# Shaping a minibinder for a response regulator

The target is a response regulator from Hyphomicrobiales.

Target sequence: MAVFVIEDDEAVRDALVILLSQFGHQVSGYPDAESFLTDVLPGEDDVVLIDLGLPGLPGNQLLRWLNALAAPPRVVVISGQSQSAILDAMRDFSAVPVLRKPLTVGSLSAVL

Starting binder sequence: SSPYERYLQRKLKYYQTLHATFAGFVRSAEEEIAAAGVIDPEKEQLLASLKEERAKIGRMIAKLQRLLAAV

Modelled complex:
């Protein structure tokens, strides 16, 4: 099982990689959906943490693409946006956990 | 400002964001430990390692602030 972090803010991304590695996971960070998809085909045992507010391909579109895989990975969405913006972006998806920023040790450990 | 000064300012902003993020991790880990009401050595070790990371980041911030003051 590997954990992938898709987050455009370099400092937030690096902090998550450090934290999740200390949980004992094999963790990789990507600044956008395009770099992630160029490098990785995630499997069903993998976890992908996706920021909704990605540059380029939006996070909910990356989620749609991942859900269309034959063996989709588990996805967790993270967001700093308002509740109404989150509801709008996620309207076509169900059963996807959403973690609101600021992220906590407890919320991240609970979903992994 | 010079290219070197802008580089230092960009690095300072990066480390300040990293520090704030880790301070949040430290605070949430402390809250989780307090709420549990029992000693959990794994959570205590995680907290100690997060505090060490925060301290390293803080030292980098202080160094960058000194470099910026010297330009």
């Amino acid at each position: 099982m590997a954990v992938f972090v898709i987050e455009d803010d370099e400092a937030v991304r690096d902090a998550l990689v450090i934290l999740l590695s200390q949980f004992g996971h094999q963790v990789s960070g990507y600044p956008d959906a395009e770099s992630f998809l160029t490098d990785v085909l995630p499997g069903e045992d993998d976890v992908v943490l996706i920021d909704l507010g990605l540059p380029g391909l939006p996070g909910n579109q990356l989620l749609r693409w991942l859900n269309a895989l034959a063996a989709p990975p588990r996805v967790v969405v993270i967001s700093g946006q308002s509740q109404s913006a989150i509801l709008d972006a996620m309207r076509d998806f169900s059963a996807v956990p959403v973690l609101r920023k600021p992220l906590t040790v407890g919320s991240l450990s609970a979903v992994l | 400002s010079s290219p070197y000064e802008r580089y230092l300012q960009r690095k300072l902003k990066y480390y300040q964001t990293l520090h704030a993020t880790f301070a949040g991790f430290v605070r949430s880990a402390e809250e989780e430990i307090a709420a549990a009401g029992v000693i959990d050595p794994e959570k205590e070790q995680l907290l100690a390692s997060l505090k060490e990371e925060r301290a390293k980041i803080g030292r980098m911030i202080a160094k960058l602030q000194r470099l910026l003051a010297a330009v």

All structures and binding effects here are inferred by computation, not observed in experiments.

## Around the target's Val105 and Gln22

Problem 1. The binder's Phe25 rests against target Ala15, Leu19, Leu103 and Val105. Its Ser28 touches target Thr104 and hydrogen-bonds to the Val105 backbone. What do F25W and S28K do?

Solution. By the model, this variant is far less likely to bind than the start. Trp25 reaches target Leu16 and bonds to the Leu103 backbone, but Lys28 loses serine's hydrogen bond, and contacts shift along the binder's second helix. The larger pair may crowd the site.

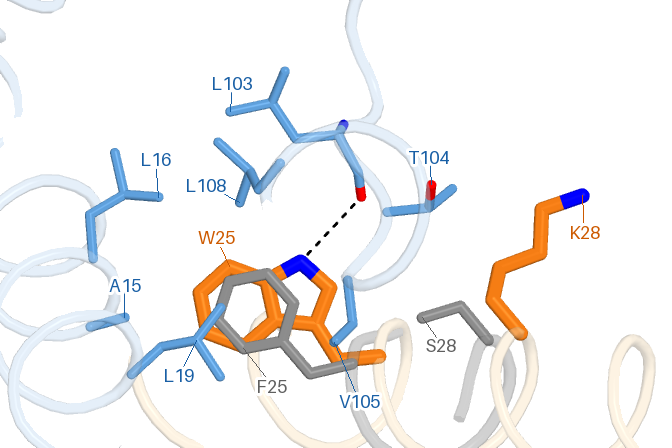
F25W and S28K near target Leu19, Leu103 and Val105, with old side chains gray, new ones orange and target residues blue. Only one of the repeated predictions is pictured each time, with dashes for its possible hydrogen bonds; the discussion ignores those that don't recur across predictions.

Problem 2. S28A removes the hydroxyl beside target Val105, while E32D shortens a glutamate that grazes target Val105 and Gly106. Does this trimming matter?

Solution. Modelled binding becomes much less likely. No reliable pose emerges, perhaps because alanine cannot supply serine's hydrogen bond.

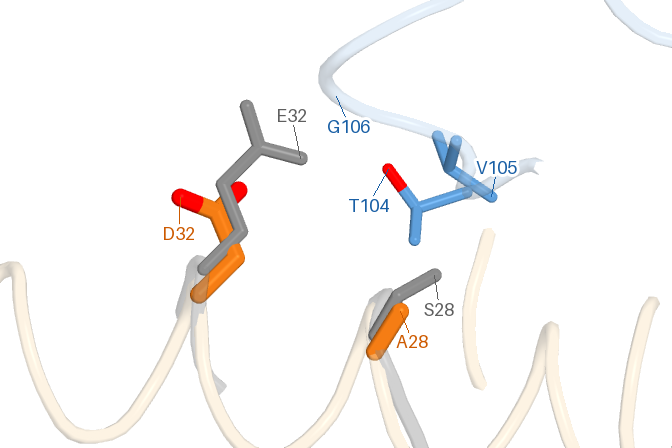
S28A and E32D beside target Thr104, Val105 and Gly106.

Problem 3. S49N replaces a serine hydrogen-bonded to target Gln22, while H19R, R27Q and I61V alter residues without steady target contact. What follows?

Solution. The model finds binding about as likely, so the start remains the current lead. Asn49 both bonds to and lies against target Gln22, but binder Leu18 and Phe25 lose touch with target Asp14 and Val105, respectively, possibly offsetting any gain.

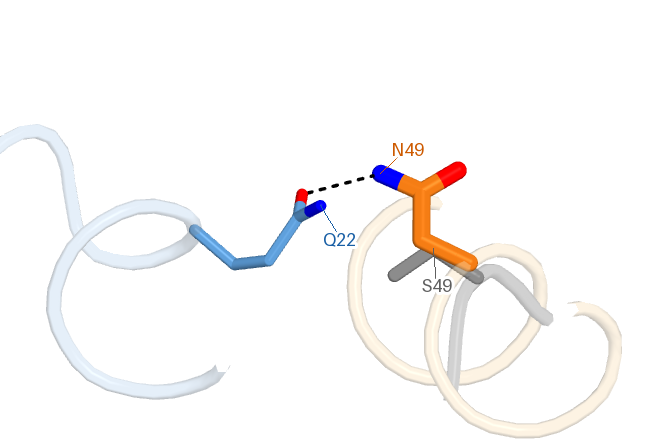
S49N beside target Gln22.

Problem 4. S28Y puts a ring where serine meets target Thr104 and Val105, and E53L replaces a glutamate brushing target Ile18 and Gln22. How does the pair fare?

Solution. It is far less likely to bind, by the model, which cannot place the binder with confidence. Losing serine's backbone bond is a plausible cause, though E53L may contribute.

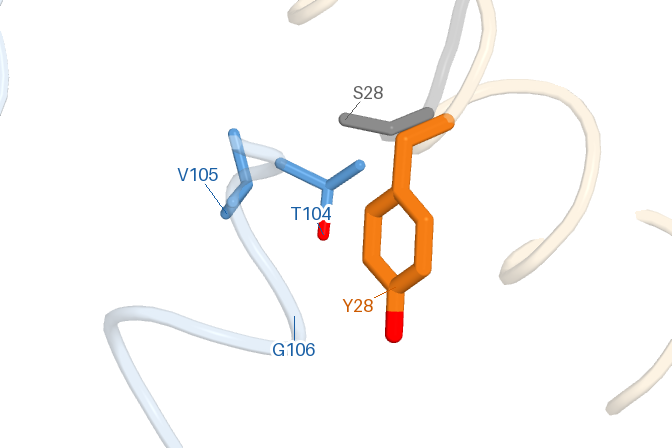
S28Y near target Thr104, Val105 and Gly106.

Problem 5. Suppose S49N, at the serine bonded to target Gln22, comes with E42K, at a glutamate without steady target contact. What then?

Solution. This design is more likely to bind, by the model, and becomes the current lead. Asn49 again adds packing to its hydrogen bond, while Lys42 finds no lasting partner. Positive charge may suit this acidic target, but neither change is tested alone.

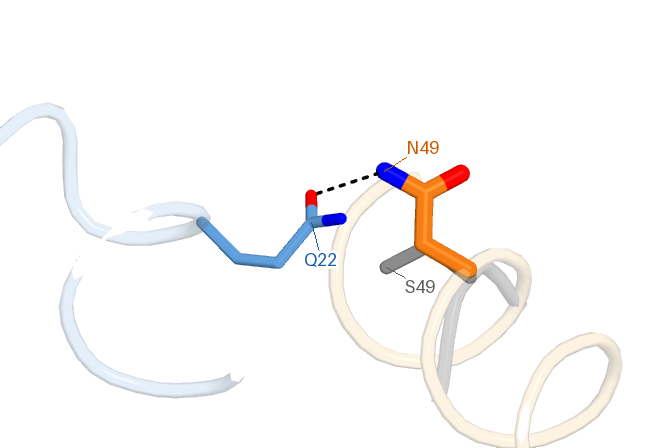
S49N facing target Gln22.

## Along the binder's first helix

Problem 6. Binder Leu18 lies against target Ala11, Asp14 and Ala15, and binder Ala29 grazes target Val105. What happens with L18K and A29L, plus S2D and P3A outside the interface?

Solution. The computed likelihood of binding hardly moves, and the current lead stays. Lys18 only skims leucine's patch, whereas Leu29 settles against target Val105, so a loss and a gain may cancel.

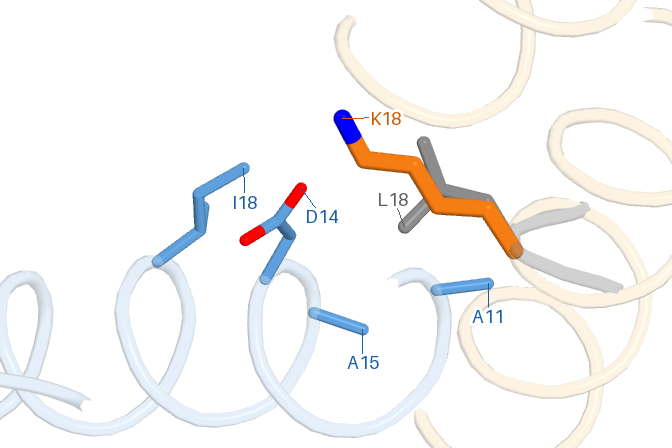
L18K near target Ala11, Asp14, Ala15 and Ile18.

Problem 7. T21S trims a threonine resting on target Ala15, and S28Y replaces the serine bonded to target Val105. What is the effect?

Solution. The model rates binding much less likely. Ser21 scarcely reaches target Ala15, and Tyr28 touches target Thr104 without the backbone bond. Both losses could matter.

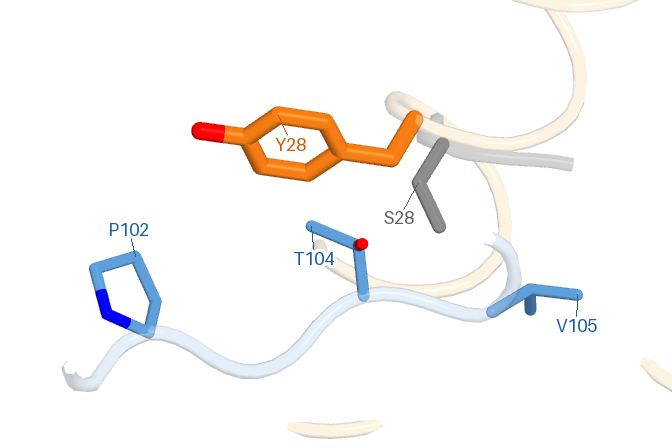
S28Y beside target Pro102, Thr104 and Val105.

Problem 8. Binder Thr17 touches target Ala11, while binder Leu64 has no steady partner on the target. What do T17R and L64V bring?

Solution. Binding is more likely, by the model, and both changes enter the current lead. Arg17 forms a salt bridge with target Asp9, and Val64 stays out of contact. The charge pairing is a plausible explanation, although it is not isolated.

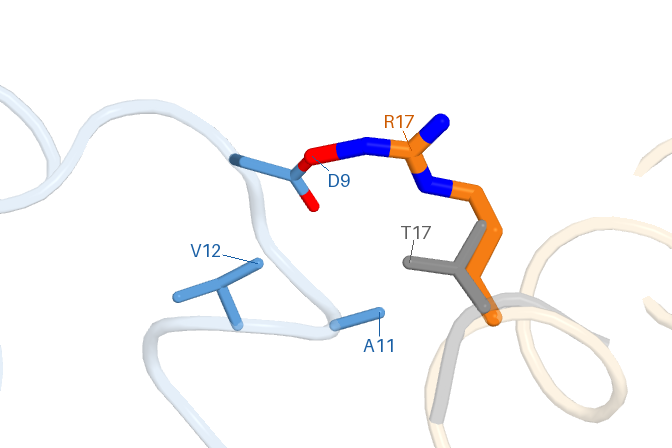
T17R near target Asp9, Ala11 and Val12.

Problem 9. Binder Tyr14 covers target Glu10, Ala11 and Asp14, hydrogen-bonding to the last. Binder Phe25 meets target Ala15, Leu19 and Leu103, while binder Ser28 and Glu32 bond to the target backbone at Val105 and Gly106. What about Y14R, F25V, S28F and E32Y?

Solution. The variant is far less likely to bind in the model. It has no dependable pose, and with so many contacts altered, no single change can be blamed.

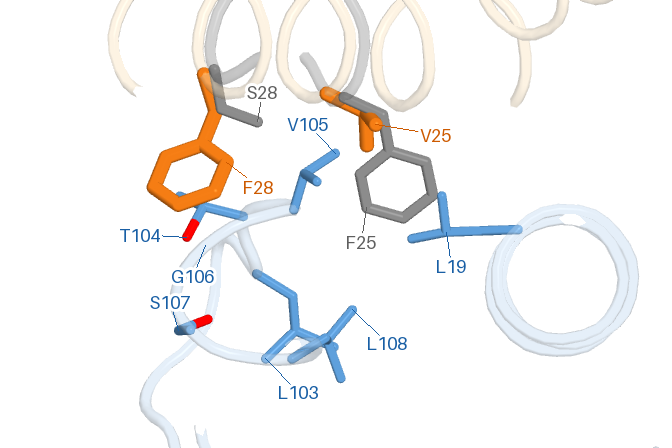
F25V and S28F, laid onto the earlier design's pose, near target Leu19, Leu103 and Val105.

Problem 10. Y14I and S28L replace the hydrogen-bond partners of target Asp14 and Val105. T21W and E53N replace residues touching target Ala15 and Ile18. How does this combination do?

Solution. Predicted binding is much less likely, and the binder's placement is uncertain. Lost hydrogen bonds and tryptophan's bulk are both possible causes.

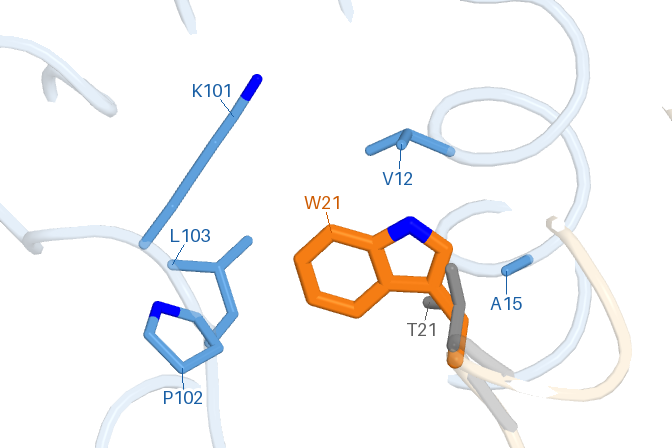
T21W, superimposed on the earlier design's pose, near target Val12, Ala15 and Leu103.

Problem 11. Binder Thr21 sits on target Ala15, and binder Ala29 now sits on target Val105. What comes of enlarging both with T21Y and A29I?

Solution. By the model, the design is about equally likely to bind, and neither change is kept. Tyr21 adds contact with target Val12, but Ile29 only brushes target Val105. Binder Leu18 also loses target Ala11, and binder Ser28 loses target Thr104, suggesting an even trade.

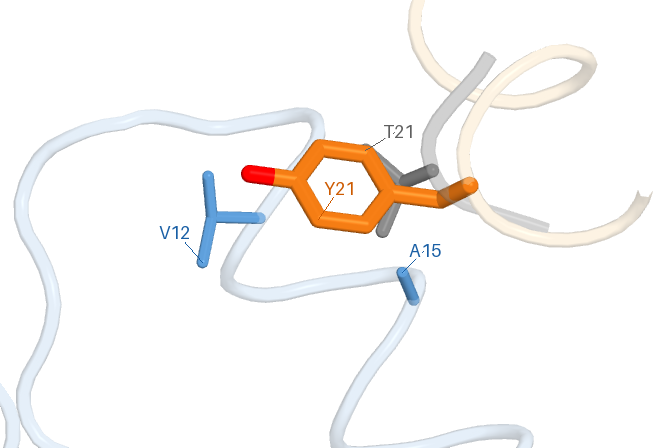
T21Y beside target Val12 and Ala15.

## The patch around the target's Ala15 and Leu19

Problem 12. Binder Leu18 and Phe25 flank target Ala15, with the phenylalanine also reaching target Leu19 and Leu103. What if L18F and F25I relocate the aromatic ring?

Solution. The model makes this design far less likely to bind. Phe18 trades target Ala11 for Ile18, while Ile25 retains only target Leu19. The shorter, branched side chain probably cannot span the patch.

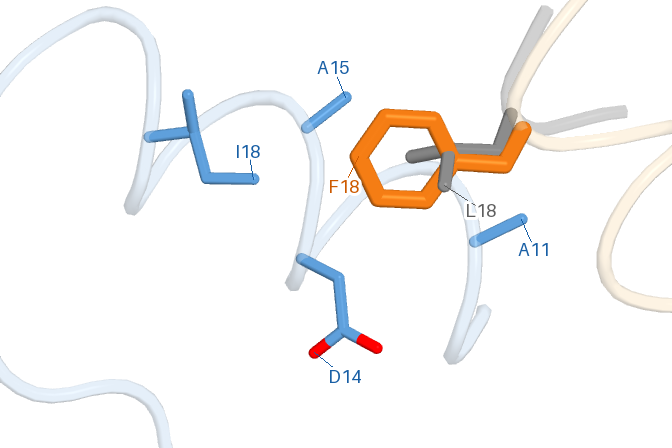
L18F near target Ala11, Asp14, Ala15 and Ile18.

Problem 13. R17L and E32Q replace the partners of target Asp9 and Gly106, while F25W and L50M alter two residues touching target Leu19. What results?

Solution. Binding is computed to be much less likely. Leu17 touches target Ala11, Met50 adds target Val105, and Gln32 loses the backbone bond. Trp25 again reaches target Leu16 and the Leu103 backbone, but the unchanged binder Ser28 loses its contacts. The larger ring may push it out of position.

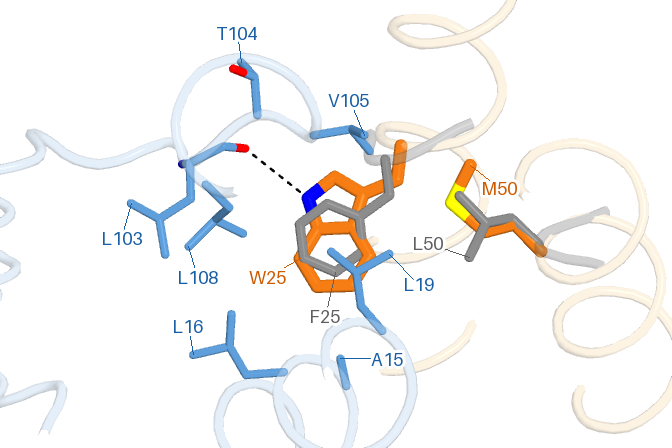
F25W and L50M near target Leu16, Leu19, Leu103 and Val105.

Problem 14. F25Y adds a hydroxyl to the ring on target Leu19, and E32S shortens the partner of target Gly106. L46V alters a leucine against target Gln22 and Phe23, and N49D charges the residue bonded to that glutamine. What should we expect?

Solution. The variant is far less likely to bind, by the model, and gives no trustworthy pose. A buried hydroxyl or an acid near an acidic target could be costly, but the four effects cannot be separated.

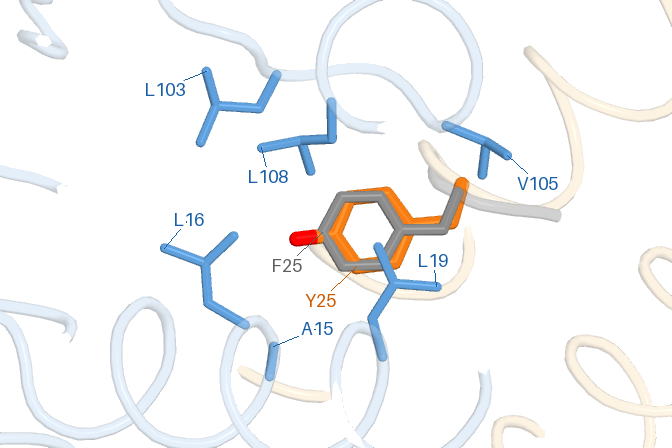
F25Y among target Ala15, Leu19, Leu103 and Val105.

## The target's acidic edge and the Val105 side

Problem 15. Binder Tyr14 covers target Glu10 and Ala11 and bonds to Asp14, while binder Leu18 touches target Ala11, Asp14 and Ala15. How do Y14Q and L18W compare?

Solution. They leave the design much less likely to bind, according to the model. Trp18 adds target Ile18, but Gln14 keeps only target Glu10. The extra packing apparently cannot replace tyrosine's ring and hydrogen bond.

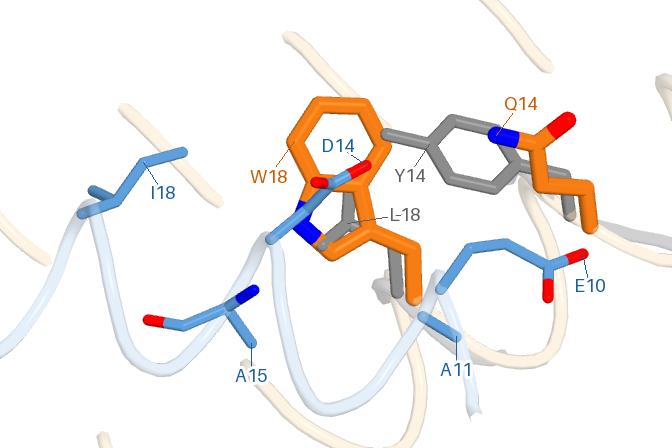
L18W and Y14Q near target Glu10, Asp14 and Ile18.

Problem 16. Y14S leaves a hydroxyl but no ring where tyrosine meets target Glu10, Ala11 and Asp14. T21K lengthens the residue on target Ala15. Which way does this go?

Solution. In the model, binding is far less likely. Ser14 hydrogen-bonds to target Glu10, binder Lys11 forms a salt bridge with that glutamate, and Lys21 still touches target Ala15. These polar contacts seem a poor substitute for the ring's coverage.

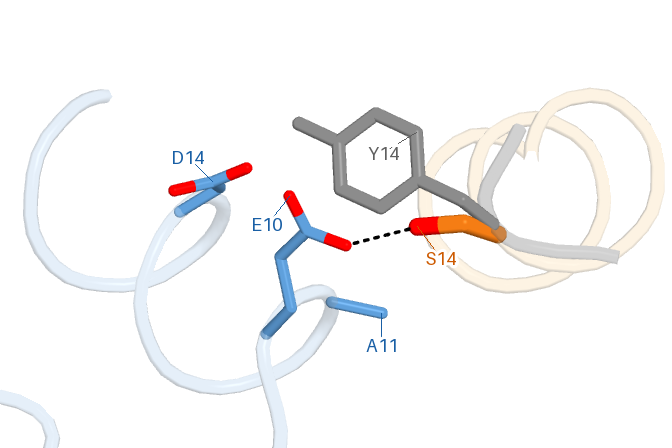
Y14S beside target Glu10, Ala11 and Asp14.

Problem 17. Y14E replaces the tyrosine bonded to target Asp14, and L46Y enlarges the leucine against target Gln22 and Phe23. What is the verdict?

Solution. This pair is much less likely to bind, by the model, which settles on no convincing pose. Repulsion between Glu14 and the target's acids is plausible, as is crowding by Tyr46.

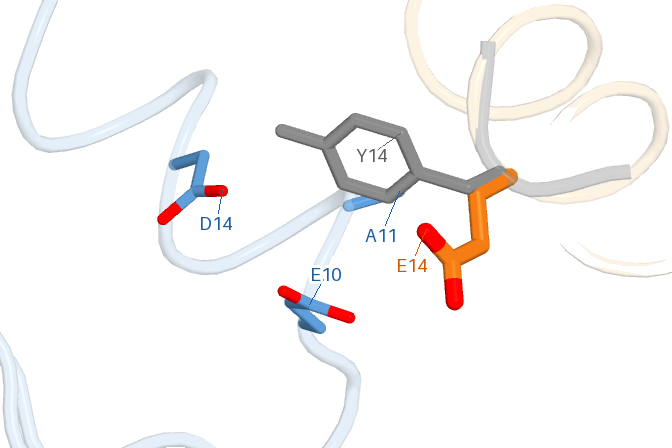
Y14E, overlaid on the earlier design's pose, near target Glu10, Ala11 and Asp14.

Problem 18. R17T replaces the arginine paired with target Asp9, and A29L enlarges the alanine on target Val105. I57A and V64L alter residues without steady target contact. Where does this round land?

Solution. The model judges the design more likely to bind, and it becomes the current lead. Thr17 returns to target Ala11, Leu29 rests on target Val105, and binder Phe25 reaches target Leu108. The salt bridge goes, as do binder Glu32's backbone bond and binder Leu18's contact with target Asp14. Since round 8 is undone, the advance over round 5 belongs to A29L and I57A together, perhaps through closer hydrophobic packing.

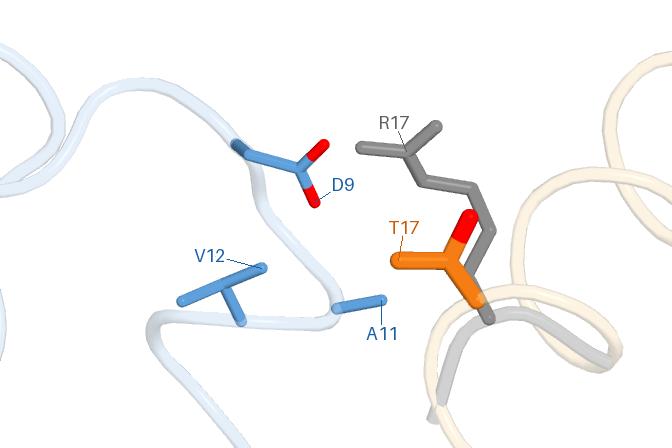
R17T near target Asp9, Ala11 and Val12.

Problem 19. In this lead, binder Ser28 still bonds to target Val105, and binder Glu53 leans on target Ile18. What do S28Y and E53I do?

Solution. Modelled binding is less likely. Tyr28 touches target Pro102 and Thr104 but lacks the backbone bond, and Ile53 only grazes target Ile18. Binder Phe25 and Asn49 also lose packing, suggesting a looser fit.

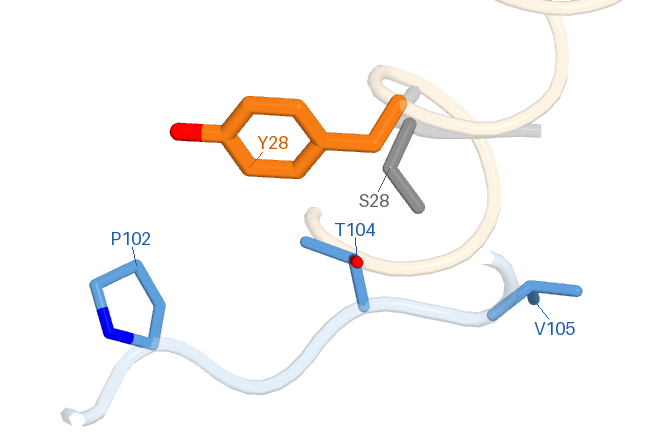
S28Y near target Pro102, Thr104 and Val105.

## The whole interface

The best design comes from round 18 and differs from the start by A29L, E42K, S49N and I57A. By the model, it is far more likely to bind than the start, and its interface is predicted with confidence.

Final binder sequence: SSPYERYLQRKLKYYQTLHATFAGFVRSLEEEIAAAGVIDPKKEQLLANLKEERAKAGRMIAKLQRLLAAV

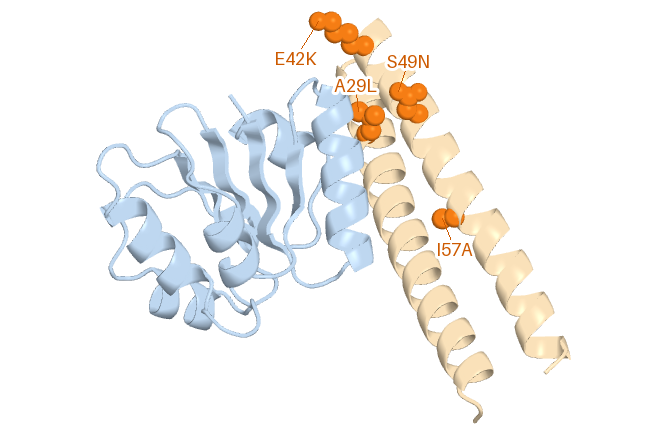
The final complex, with the target pale blue, the binder pale orange and side chains that differ from the start as orange spheres.

The predictions favor three anchors on the binder's first helix: Tyr14, whose ring and hydroxyl meet the target's acidic edge; Phe25, whose nonpolar ring spans the hydrophobic patch; and Ser28, small and able to bond to the target backbone. Every variant replacing one of them is predicted to be less likely to bind, although each carries other changes too.

Around these, the favored binder has threonines at 17 and 21, leucines at 18, 29, 46 and 50, and Phe22 and Glu53 against target Ile18. Its Asn49 offers a neutral amide to target Gln22. Positions 18, 21 and 29 tolerate some variation, and a salt bridge from 17 appears optional. The predictions argue against removing the ring at 14, resizing or adding polarity to the ring at 25, and giving up the small hydroxyl-bearing side chain at 28.